Substitutions in a minibinder against prefoldin subunit 2

The target was prefoldin subunit 2.

Target sequence: MSSAQVPAKKQQDLQATYSNYKNTLQQIAQKIGDIEQEAEEHKLVLETLEPLSGDRKCFRLINGVLVERTVKDVVPALKTNQEGLRKVLDDLVKQYKTKQDDLEKWKKKNNVQVVQQ

Starting binder sequence: SYMEEAILKGKLAVVIPQIQAVLKQMSQIRTQLFILRNDAEPDKAEIKRLEDLLEEKKDDFRILFGEIFMLAGMLETAKEIRKAENQ

Every structure here was a computed model of target and binder, and every binding outcome was a prediction from those models, not a measurement.

1. The E76H variant looked, in the model, like a better binder than its parent, the starting design. Glu76, in the binder's second helix, had formed a salt bridge with target Lys57 but also sat near the like charge of target Glu68. Histidine touched both residues and hydrogen-bonded to Glu68. Trading a repulsion for a hydrogen bond probably outweighed the lost salt bridge, and this candidate became the parent.

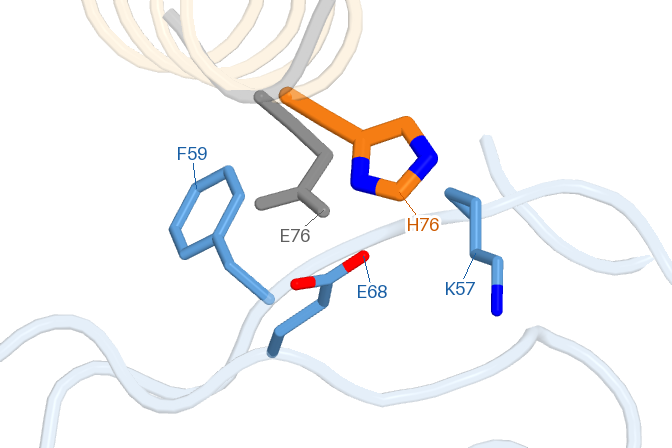
E76H, with the old side chain in gray, the new one in orange, and target Lys57, Phe59 and Glu68 in blue. Only one of the repeated predictions is pictured each time, with dashes for its possible hydrogen bonds; the discussion ignores those that don't recur across predictions.

2. F34L was predicted to be a strongly affinity-reducing substitution. Phe34, in the binder's first helix, lay against target Ala29, Ile32 and Tyr96. Leucine reached the same residues, although binder Arg30 lost contact with target Gly33. The contacts hardly explained so large a drop, but the smaller leucine may have covered this hydrophobic patch less fully than an aromatic ring. Phe34 stayed.

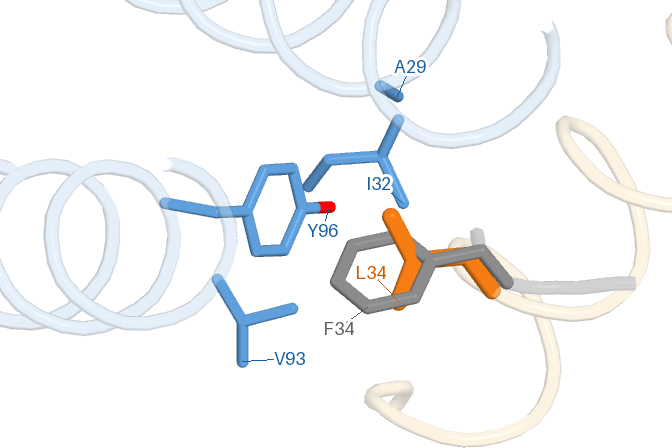
F34L beside target Ala29, Ile32, Val93 and Tyr96.

3. If tested, S27D was expected to come out far behind the parent. Ser27, in the binder's first helix, hydrogen-bonded to target Asp34 and rested against Gln37. Aspartate gave up that bond and put a negative charge beside Asp34, a likely source of repulsion. Other contacts also disappeared, including the hydrogen bond from binder Thr31 to the backbone of target Ala29. The substitution was dropped.

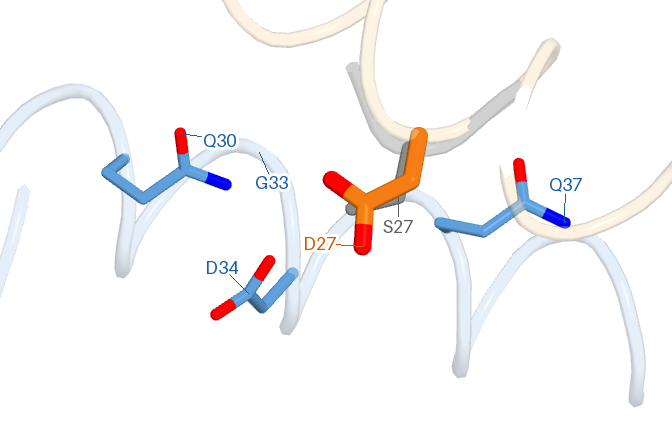
S27D with target Gln30, Gly33, Asp34 and Gln37.

4. With T31H, the modeled binder bound the target much less readily. In the parent, Thr31 of the first helix hydrogen-bonded to the backbone of target Ala29 and Gln30. Histidine still touched both but made neither bond, suggesting that its bulky ring could not stand in for a small hydroxyl group. Distant contacts shifted too, with target Leu66 losing binder Leu12 and Ile16 and gaining Leu75. Threonine was kept.

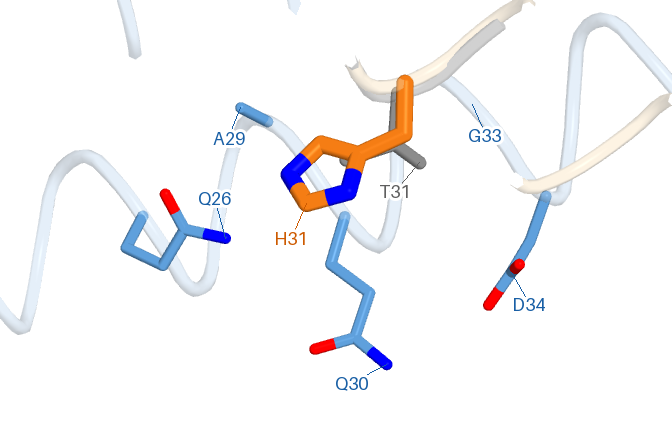
T31H near target Gln26, Ala29, Gln30, Gly33 and Asp34.

5. In this binder, F69Q boosted predicted binding. Phe69, in the second helix, had nestled among target Leu52, Arg56, Cys58 and Phe59. Glutamine kept only Phe59 from that group but added a hydrogen bond to its backbone. Binder Gln20 also gained contact with target Leu61, while a few other contacts fell away. Satisfying a backbone group on a target strand seemed to be worth more than the ring's broader reach. F69Q joined E76H in the parent.

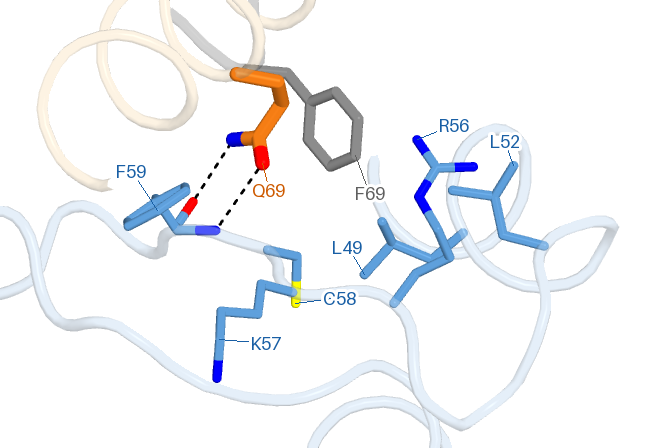
F69Q among target Leu49, Leu52, Arg56, Lys57, Cys58 and Phe59.

6. Following F61Y, computed affinity was maintained at about the parent's level. Phe61, in the binder's second helix, leaned on target Glu41, Leu44 and Val45. Tyrosine preserved those contacts and hydrogen-bonded to Glu41, while binder Lys58 lost touch with target Leu44. The new bond may only have repaid the cost of pulling polar groups away from water. The parent was unchanged.

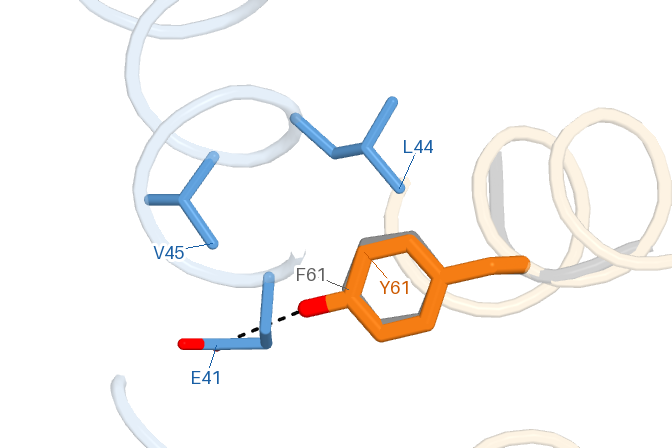
F61Y with target Glu41, Leu44 and Val45.

7. The A72G candidate looked like neither a better nor a worse binder than the parent in the prediction. Ala72, in the binder's second helix, sat against target Phe59. Glycine only grazed Phe59 and Leu66, and binder Ile16 and Ile68 both lost contact with target Leu66. Although glycine also tends to destabilize helices, the alanine methyl group apparently contributed little here. The substitution was not carried forward.

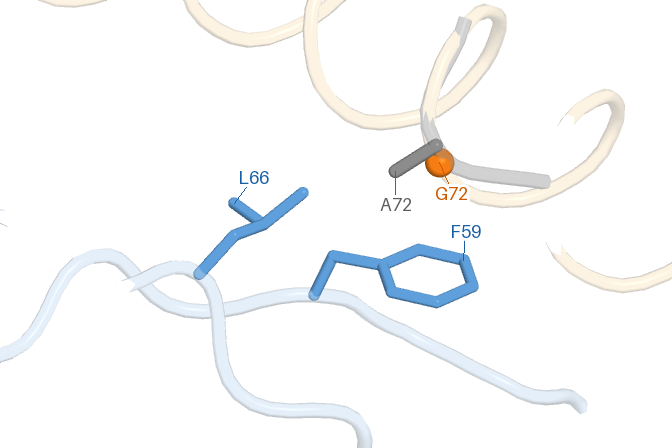
A72G next to target Phe59 and Leu66.

8. In the modeled complex, Q69L was a sharply affinity-reducing substitution. Leucine at this second-helix position touched target Cys58 but could not reproduce glutamine's hydrogen bond to the backbone of target Phe59. Binder Ile16 and Gln20 also parted from target Leu61. With both phenylalanine and leucine trailing glutamine, the position appeared to reward the backbone bond more than hydrophobic bulk. Gln69 remained.

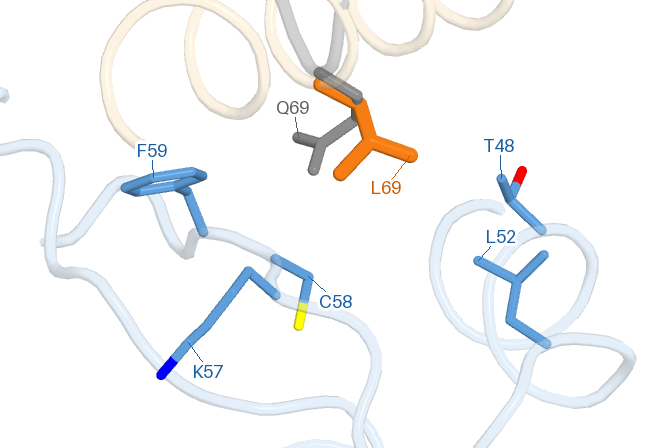
Q69L with target Thr48, Leu52, Lys57, Cys58 and Phe59.

9. A45K was expected to come out level with the parent if tested. Position 45, in the binder's second helix, made no lasting contact with the target as either alanine or lysine. The added charge presumably had no partner within reach, and the parent stood.

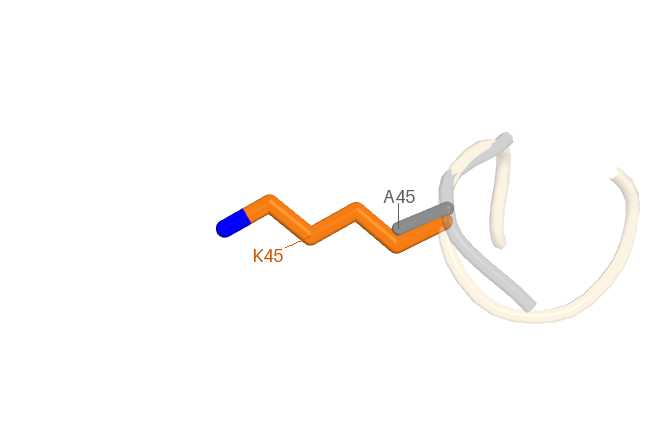
A45K, with no target residue close enough to be drawn.

10. Carrying L12F, the binder was predicted to bind far less readily. Leu12, in its first helix, met target Leu66, and so did phenylalanine. The losses came elsewhere on the target's strands, where binder Gln20, Ile68 and Gln69 no longer fitted against target Leu61, Leu66 and Phe59, respectively. The larger ring may have wedged this part of the interface apart. Leucine was retained.

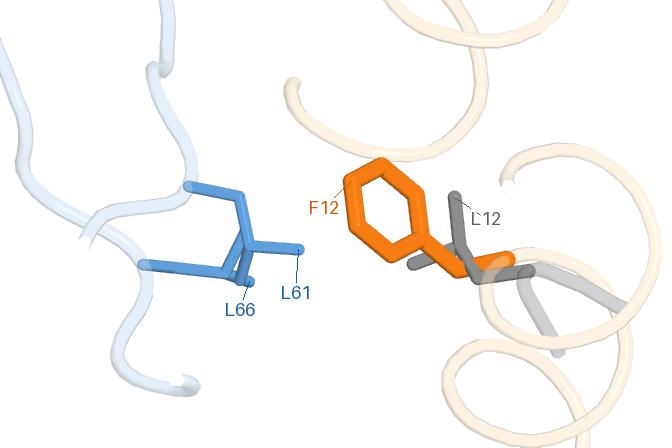
L12F beside target Leu61 and Leu66.

11. E41R did not appreciably alter predicted binding. The binder's own Glu41 lay in the loop between its helices, and neither it nor arginine engaged the target consistently. That probably explained why even a charge reversal went unnoticed. The candidate was set aside.

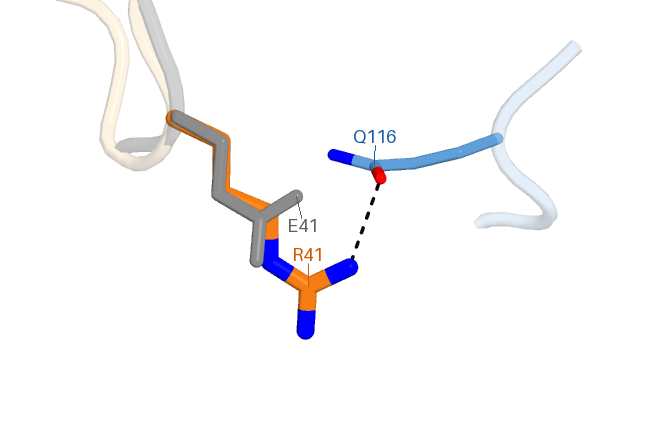
E41R in the binder, shown with target Gln116.

12. After F61R, modeled affinity stayed close to the parent's. In the binder's second helix, arginine exchanged the ring's contacts with target Leu44 and Val45 for a salt bridge to target Glu41. Among other shifts, binder Arg30 lost its salt bridge with target Glu40. Gains and losses may have canceled, and as with tyrosine, a polar link to Glu41 brought no net benefit. Phe61 stayed.

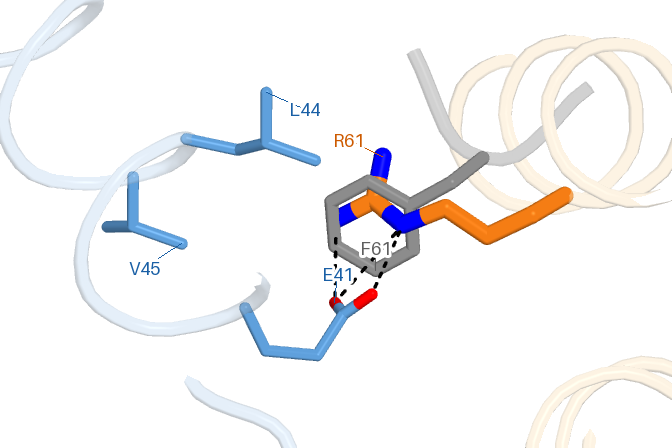
F61R with target Glu41, Leu44 and Val45.

13. The R30F candidate looked like a better binder than the parent in the model. Arg30, in the binder's first helix, had lain along target Glu36, Gln37 and Glu40, with a hydrogen bond to Gln37 and a salt bridge to Glu40. Phenylalanine made neither bond, but covered the same residues and Gly33 as well. Nearby, binder Ser27 gained a hydrogen bond to the backbone of target Asp34, binder Leu23 reached target Gln37, and binder Met26 moved from Gln37 to Glu40. Glycine leaves a shallow hollow on a helix, and a flat ring plausibly suited it despite the acidic surroundings. R30F was added to the parent.

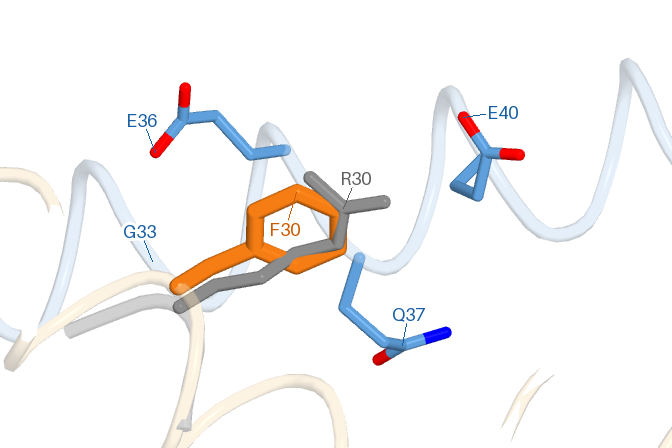
R30F alongside target Gly33, Glu36, Gln37 and Glu40.

14. T31S was computed to be an affinity-neutral substitution. Serine lost the snug fit of the binder's first-helix threonine against target Ala29 and Gln30, but hydrogen-bonded to the backbone of both, where this parent bonded only to Ala29. Binder Ser27 also gained a bond to target Gln30. Together with the histidine result, this suggested that a small side chain with a hydroxyl group was what mattered. The parent kept Thr31.

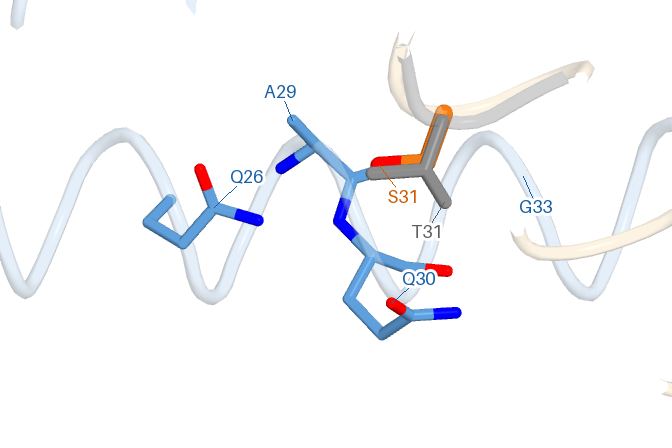
T31S near target Gln26, Ala29, Gln30 and Gly33.

15. In a test, G73I was expected to finish about even with the parent. Gly73, in the binder's second helix, only brushed target Phe59. Isoleucine made fuller contact with it, but binder Gln20 lost touch with target Leu61, possibly offsetting the gain. The substitution was not adopted.

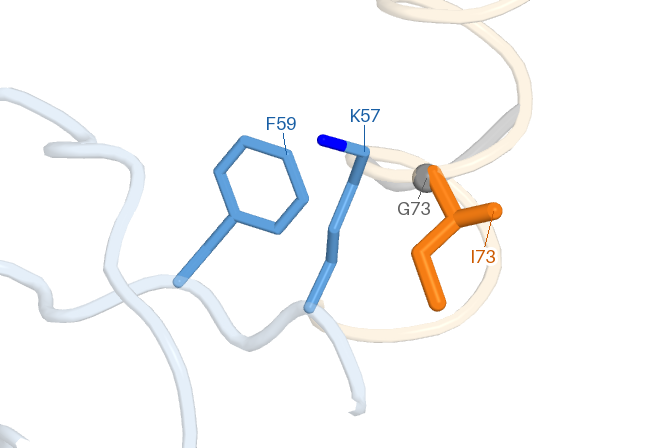
G73I beside target Lys57 and Phe59.

16. With L23K, the modeled binder bound the target much as before. Leu23, in its first helix, rested against target Gln37 and Glu41. Lysine kept both contacts and added a salt bridge to Glu41, while binder Gln20 separated from target Leu61. Its long carbon chain probably stood in for leucine, and salt bridges exposed to water often add little. Leu23 stayed.

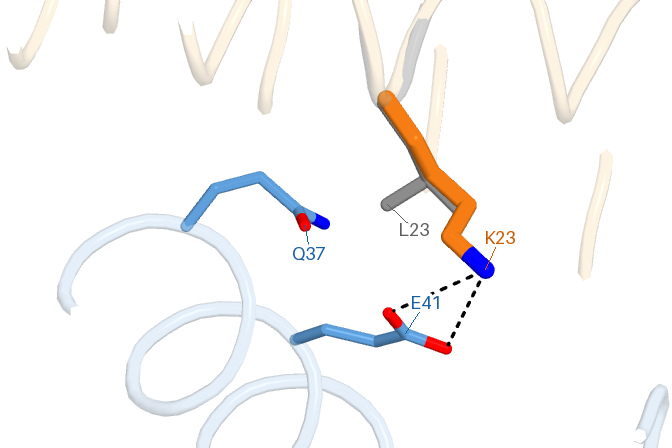
L23K with target Gln37 and Glu41.

The best design overall was candidate 13, which carried R30F/F69Q/E76H and was predicted to bind far better than the start, with a confidently modeled interface.

Final binder sequence: SYMEEAILKGKLAVVIPQIQAVLKQMSQIFTQLFILRNDAEPDKAEIKRLEDLLEEKKDDFRILFGEIQMLAGMLHTAKEIRKAENQ

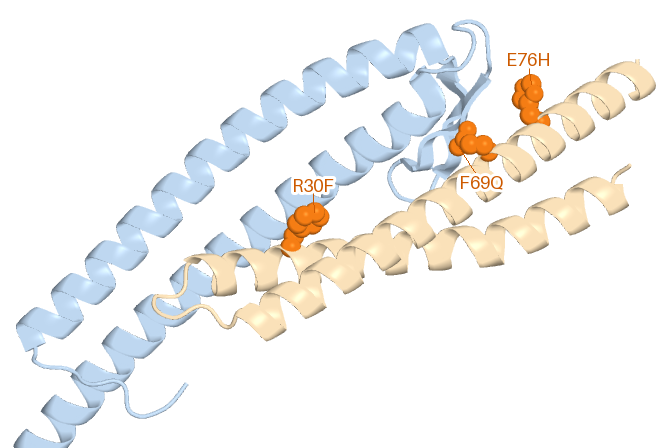
The whole final complex, with the target in pale blue, the binder in pale orange, and the side chains changed by R30F/F69Q/E76H as orange spheres.

Along the target's helices, the predictions favored aromatic rings at binder positions 30 and 34, one over target Gly33 and the other against target Ala29, Ile32, Val93 and Tyr96. Beside them, they favored small hydroxyl-bearing side chains: serine at 27 to bond with target Asp34, and threonine or serine at 31 to reach the target's backbone.

Along the target's strands, they favored leucine at binder position 12 against target Leu66, glutamine at 69 to bond with the backbone of target Phe59, and histidine at 76 to bond with target Glu68. Other binder residues, including Asn38, Lys58, Arg62 and Phe65, took part in the modeled interface but were never varied.

The predictions argued against acidic side chains facing target Asp34 or Glu68, bulky rings at binder positions 12 and 31, a smaller side chain at 34, and a hydrophobic one at 69. Binder positions 23, 61, 72 and 73 tolerated the alternatives tried, as did 41 and 45 outside the interface. An extra salt bridge or contact was not enough by itself to raise predicted affinity, which seemed to depend more on matching each side chain's shape and hydrogen bonding to the surface it faced.